# Substitutions in a nanobody modelled against a DUF2442 protein

Target, a DUF2442 domain-containing protein from Oceanospirillaceae: MKITLEQLIAGKVQRLFLRSFENSLYLTEVEMEEGRFTVCDASGLPLKFRNQLDAKKPFKGLRITDTWLLQESAYNEMIGMPSGRVEPLQVKLLNPDQDLS

Starting binder, a 117-residue nanobody (VHH): QLQLVESGGGLVQAGGSMRLSCAASGSVENYYMGWHRQAPGKQRELVAAILGGATRYDDSVKGRFTISRDNTKNTVYLQMNSLKVEDTAVYYCARIVTEDGTVDWYWGQGTQVTVSS

The two are predicted to dock like this:
Amino acid sequence: MKITLEQLIAGKVQRLFLRSFENSLYLTEVEMEEGRFTVCDASGLPLKFRNQLDAKKPFKGLRITDTWLLQESAYNEMIGMPSGRVEPLQVKLLNPDQDLS
Amino acid sequence: QLQLVESGGGLVQAGGSMRLSCAASGSVENYYMGWHRQAPGKQRELVAAILGGATRYDDSVKGRFTISRDNTKNTVYLQMNSLKVEDTAVYYCARIVTEDGTVDWYWGQGTQVTVSS
């Protein structure tokens, strides 16, 4: 599911996920009462960031208390097999309002 | 360049009211417009935001503050009632623009609000 910043500000963000891909690409996902959404621009394109600090900036001031890094595994790509997906590594992060830089 | 200019701040007694204005050099319709504040020694925090028909308020101001806009004047307002000493801060108007998956923040220079007991 997708959400814009417009729709996001109308709700309560319970959890923020920074989804990390190779080549320093970060996408953002939010968990709200209504479900889990990829945060996108007005045209439905996911917001893209090059580092964790920049990825947290749109969420400063929203009092988010639960933030995670989801590191996508390159394992499936390295072995070239369309087998079952390896779950991302999950790492607890400082929340956007706690990250002072 | 987009410019945001805040006005309406000043000194007010606790329990009083004040209205802040944010005049934009362009349209405020269909853009995220927000009020943030920064008290001494604290980080800047969201106070209220408006985008389309949606509004959001920090829990500490809910029921006391109201954000609104006048699209014909390209202006966003923050009506602050029942002011408390802890509302003392510099208040900033903010705008977010997203395009091609990128996020740009625009800030005014701020207006001081001081609530005395």

The site combined hydrophobic and charged residues from helices and loops. The binder's CDR1 and CDR2 met the helix around target I9, with CDR2 also reaching R63, while CDR3 lay against target D41, L47 to F49, K57 and P58. Binder framework residues Q43 and L46 touched target L100 and G61.

All structures were computed, and the binding changes express how a structure prediction model rated each interface, with nothing measured. Numbering is sequential along each chain and follows no antibody scheme. Each step altered the binder in the baseline, the best design up to that point.

## 1. V103E

V103E replaced a CDR3 valine that rested against target L47 and F49. The variant was predicted to underperform the baseline. It could not be placed reliably, possibly because a charged side chain is costly to bury against hydrophobic residues.

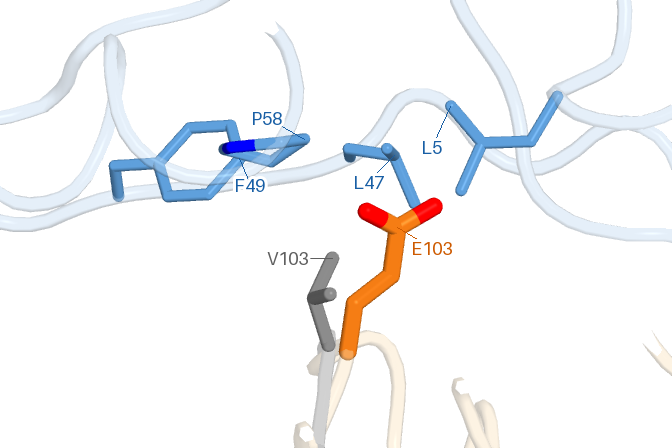
V103E laid onto the earlier pose, with the old side chain gray, the new one orange, and target L5, L47, F49 and P58 blue. Throughout, dashed lines are the polar contacts of just the one model drawn; some don't hold up in repeat predictions, and the text doesn't count them.

## 2. W105E

W105E removed a CDR3 tryptophan that lay against target K57 and P58. Introduced into the baseline, it produced a loss in predicted binding. No dependable pose emerged. Glutamate could in principle pair with lysine, but the broad ring probably suited the proline and the lysine's hydrocarbon stem better.

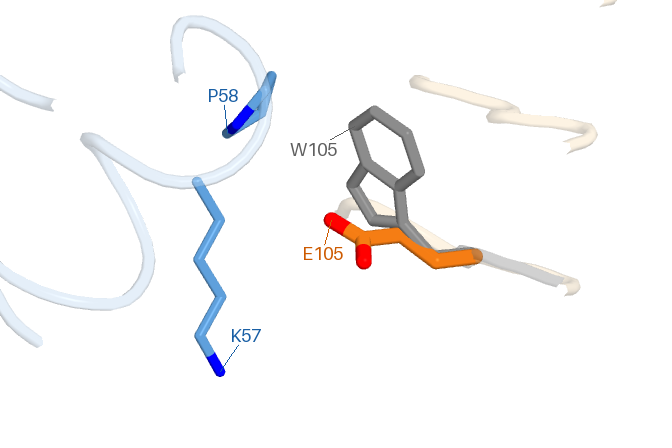
W105E laid onto the earlier pose, with target K57 and P58.

## 3. D58L

D58L replaced the CDR2 aspartate that formed a salt bridge with target R63. Carrying it, the binder was impaired in modelled binding. Its placement was uncertain, but leucine cannot pair with arginine's charge, which likely contributed.

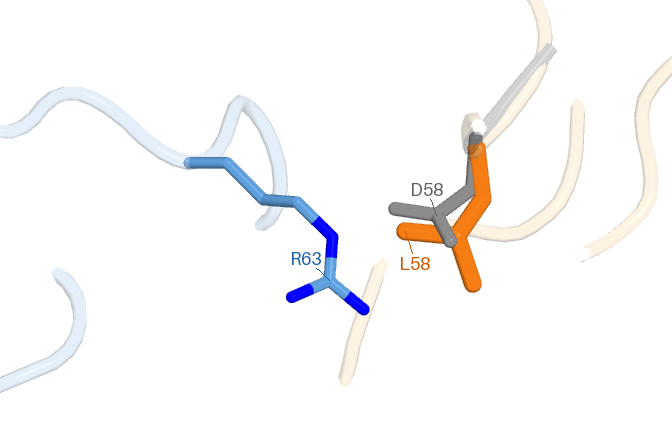
D58L laid onto the earlier pose, with target R63.

## 4. T102W

T102W changed a CDR3 threonine that had no consistent target contact. By the model's reckoning, the variant was a stronger binder than the baseline, and it was carried forward.

The tryptophan lay against target L25, K48, F49 and R50, and binder V103 gained a backbone hydrogen bond with target K48. Binder T98 lost its contact with target L47, while binder R56 and G101 lost hydrogen bonds to target L62 and D41, respectively. The surface newly covered by the ring apparently outweighed these losses.

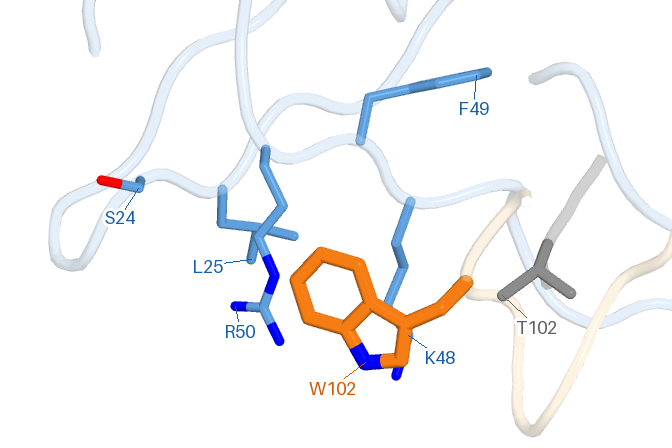
T102W with target S24, L25, K48, F49 and R50.

## 5. V103W

V103W enlarged the valine that touched target L47 and F49 and shared a backbone hydrogen bond with K48. The binder bearing it was predicted to fall far short of the baseline. No reliable pose was found. Hydrophobicity alone seemed insufficient here, and tryptophan was probably too bulky.

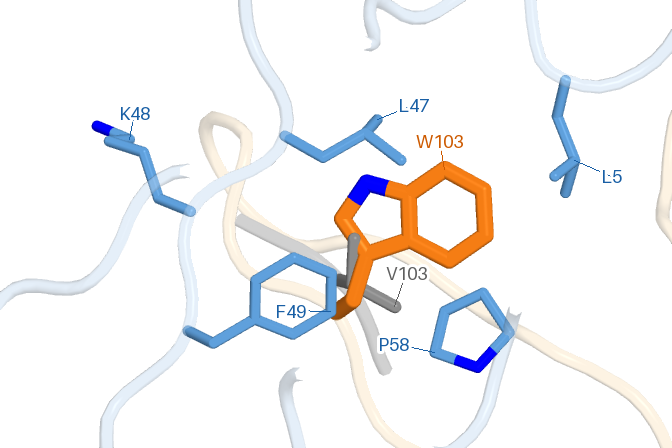
V103W with target L5, L47, K48, F49 and P58.

## 6. Y32F

Y32F removed the hydroxyl from a CDR1 tyrosine that leaned on target I9. The substitution produced a loss in computed binding. Phenylalanine still touched I9, so the contacts did not explain the apparent value of the hydroxyl.

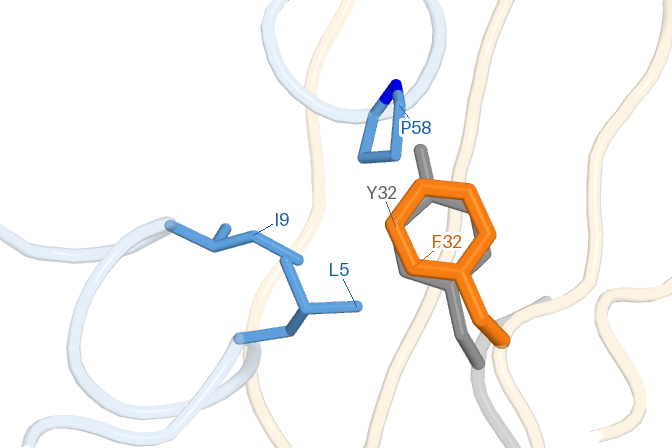
Y32F with target L5, I9 and P58.

## 7. T55I

T55I replaced a CDR2 threonine that only grazed target I9. With it, the binder was improved in predicted binding and became the baseline, now T55I+T102W. Isoleucine made equally marginal contact with I9. An effect on loop shape is possible, but no new contact accounted for the gain.

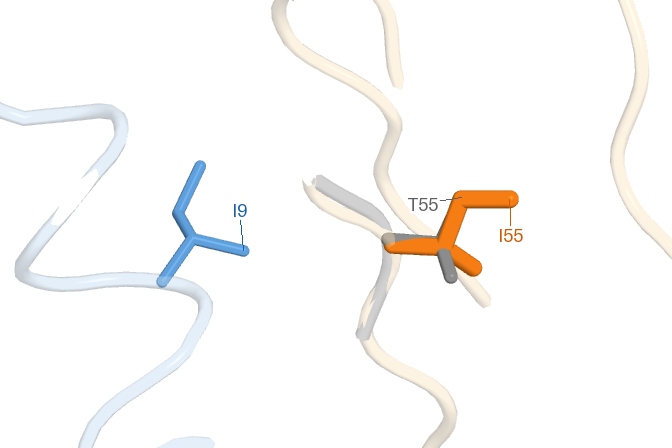
T55I with target I9.

## 8. I96T

I96T altered a CDR3 isoleucine that sat against target P58. The model rated the variant a far weaker binder than the baseline. Threonine held no stable contact, suggesting that this smaller, more polar side chain could not sustain the hydrophobic packing.

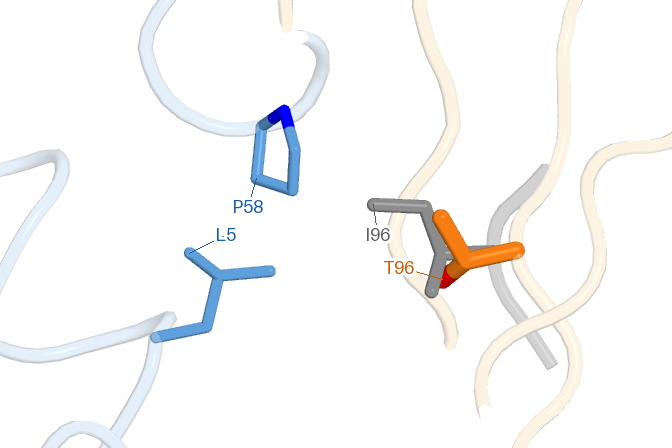
I96T with target L5 and P58.

## 9. Y32T

Y32T removed the CDR1 aromatic ring that touched target I9. In the prediction, this binder greatly underperformed the baseline. Its position on the target was unresolved, and threonine was probably too short to stand in for the ring.

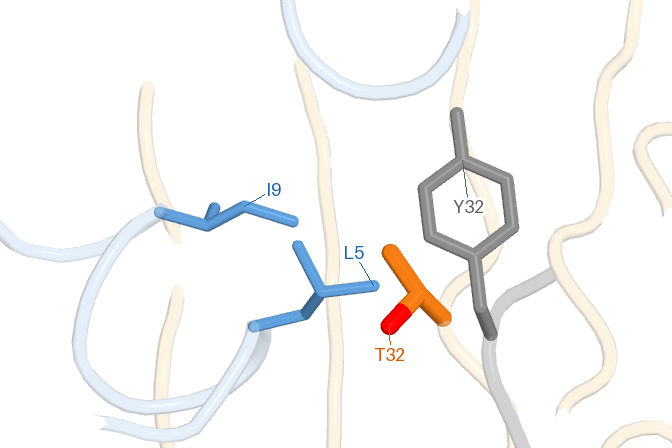
Y32T with target L5 and I9.

## 10. I55Y

I55Y placed an aromatic side chain where isoleucine brushed target I9. Introduced into the baseline, it lowered predicted binding. Tyrosine made no persistent target contact. Isoleucine's advantage over both tyrosine and threonine may reflect a preference within the binder for a compact, nonpolar residue.

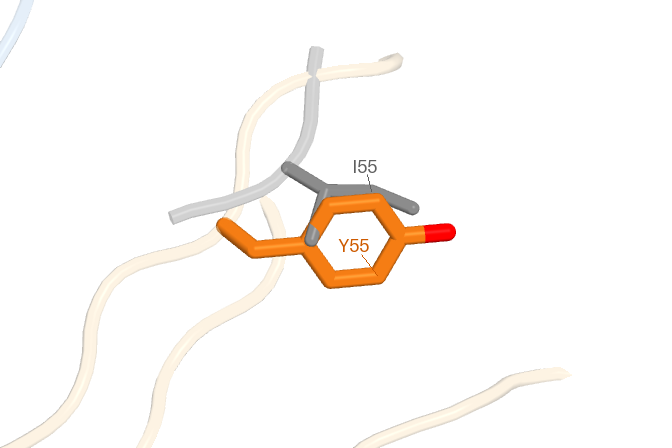
I55Y, with no target residue close enough to be drawn.

## 11. V103T

V103T put a hydroxyl in place of a methyl group on the valine beside target L47 and F49. Carrying it, the binder was severely impaired in modelled binding. Threonine kept the F49 contact and the backbone hydrogen bond with target K48 but lost L47. Because the two side chains are similar in shape, polarity was the likely cause.

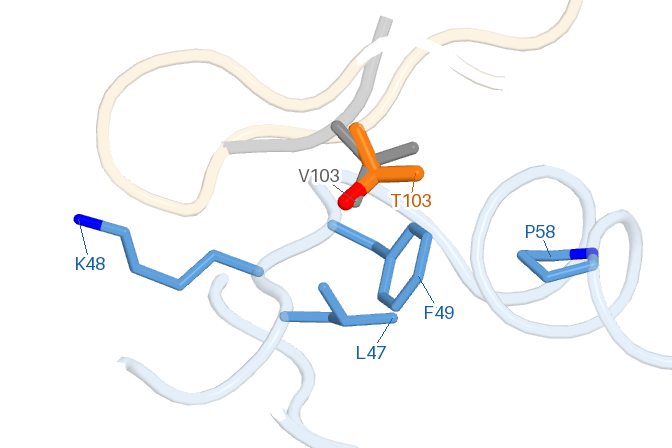
V103T with target L47, K48, F49 and P58.

## 12. Y32F

Y32F again changed the tyrosine against target I9, this time in a baseline containing T55I. By the model's estimate, the variant bound far more weakly. The ring still met I9, and the contacts explained neither the loss nor why it was larger than in step 6.

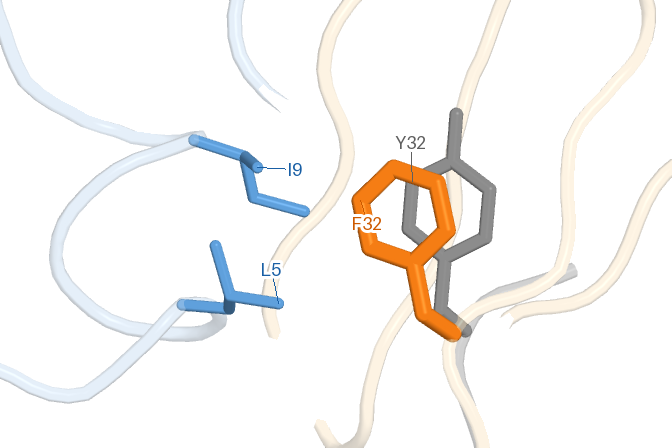
Y32F with target L5 and I9.

## 13. V97D

V97D introduced a negative charge at a CDR3 position without lasting target contact. The binder bearing it was predicted to outperform the baseline, and the substitution was retained alongside T55I+T102W. Aspartate also lacked a lasting contact, leaving the gain unexplained. Altered loop conformation or longer-range attraction to the site's basic residues might have contributed.

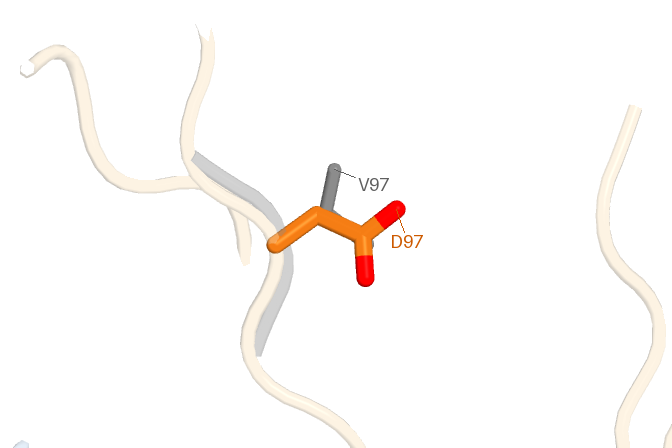
V97D, with no target residue close enough to be drawn.

## 14. D100I

D100I replaced a CDR3 aspartate that, in this baseline, held target K48 through a salt bridge and a backbone hydrogen bond. It produced a large loss in computed binding. Isoleucine did not engage the target steadily, and binder R56 lost its packing against target I9. Removing the charge partner of K48 was the most plausible cause.

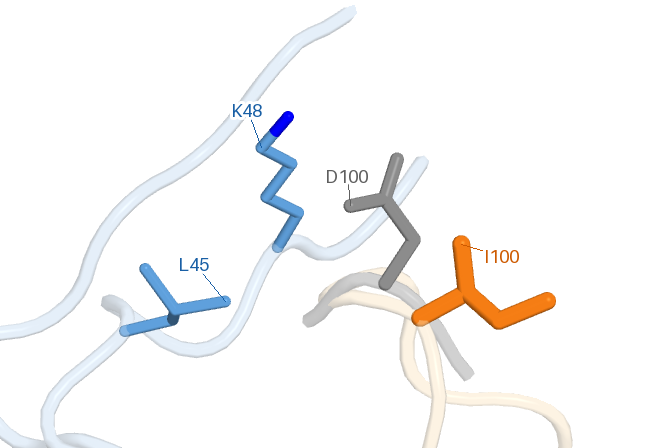
D100I with target L45 and K48.

## 15. W102E

W102E exchanged the tryptophan covering target L25, K48, F49 and R50 for an acidic residue. Relative to the baseline, the binder was impaired in predicted binding.

Glutamate formed a salt bridge with target K48, and the backbones of binder D100 and G101 gained hydrogen bonds to target D41. Binder T98 shifted from target D41 to L47, and binder V103 lost its backbone bond with K48. The new polar contacts apparently could not compensate for that bond and the ring's packing.

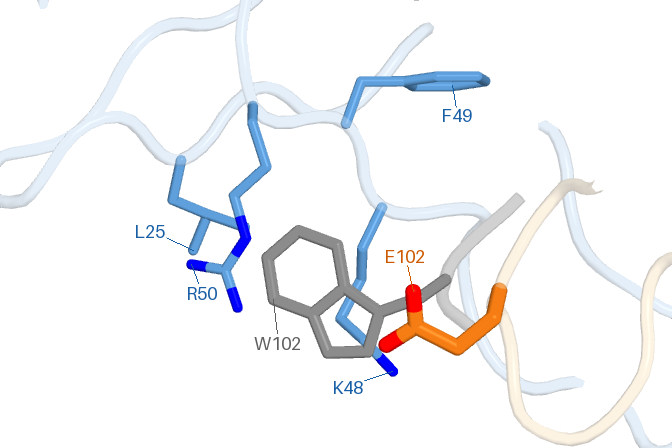
W102E with target L25, K48, F49 and R50.

## 16. W102P

W102P replaced the same tryptophan, lying across target L25 and K48 to R50, with proline. The model judged the variant a much weaker binder than the baseline. It yielded no trustworthy pose. Besides removing the aromatic surface, proline may have distorted the stretch of backbone that paired with K48.

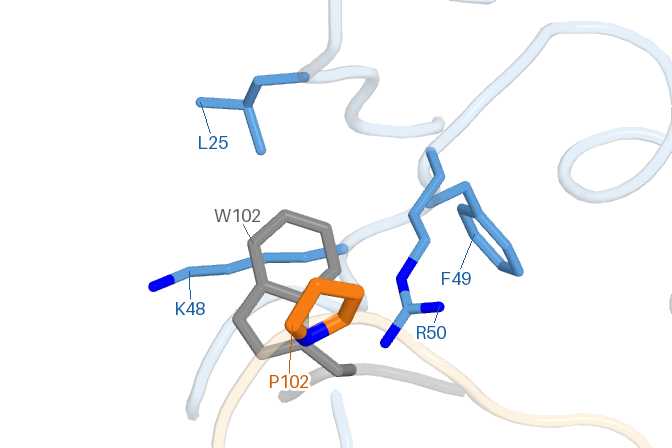
W102P with target L25, K48, F49 and R50.

## 17. G52A

G52A added a methyl group to a CDR2 glycine in glancing contact with target E6. The resulting binder was predicted to underperform the baseline. Alanine packed against E6, so closer contact was no guarantee of improvement. The loop may depend on glycine's small size or backbone freedom.

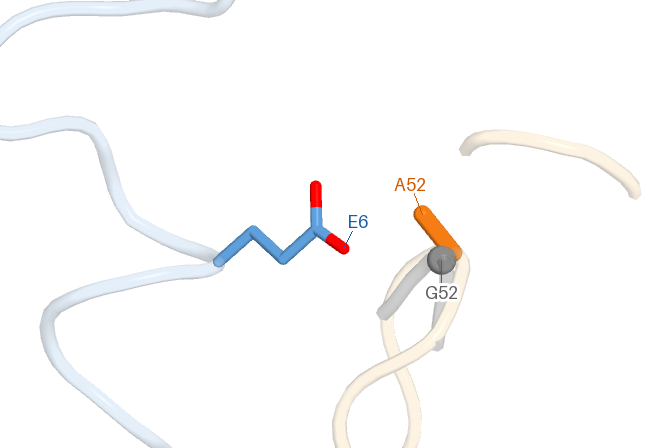
G52A with target E6.

## The best design and the target's preferences

The best design carried T55I+V97D+T102W. It ranked far above the start in predicted binding, and its interface was modelled with confidence.

Final sequence: QLQLVESGGGLVQAGGSMRLSCAASGSVENYYMGWHRQAPGKQRELVAAILGGAIRYDDSVKGRFTISRDNTKNTVYLQMNSLKVEDTAVYYCARIDTEDGWVDWYWGQGTQVTVSS

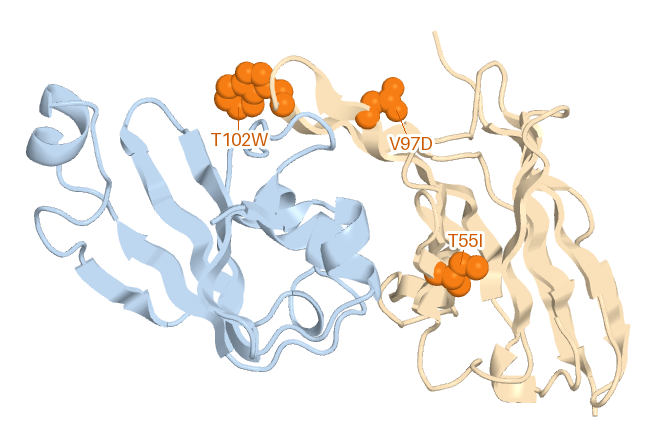
The final complex, with the target pale blue, the binder pale orange and the side chains of T55I+V97D+T102W as orange spheres.

The predictions favored a CDR3 that paired its backbone with target K48 and packed around it. In the binder, this meant a large aromatic residue at 102, a small nonpolar valine at 103 against target L47 and F49, and an acidic residue at 100 to meet the charge of K48. Hydrophobic I96 and W105 covered target L5, K57 and P58 in the final model. Elsewhere, the predictions favored tyrosine at 32, glycine at 52 and an aspartate at 58 facing target R63. Binder I55 and D97 were preferred for reasons the contacts did not reveal.

The predictions disfavored polarity or bulk at 103, glutamate in place of W102 or W105, proline at 102, and nonpolar replacements for D58 or D100. They also weighed against threonine at 32 or 96, tyrosine at 55, and changes as small as removing the Y32 hydroxyl or adding a methyl group to G52.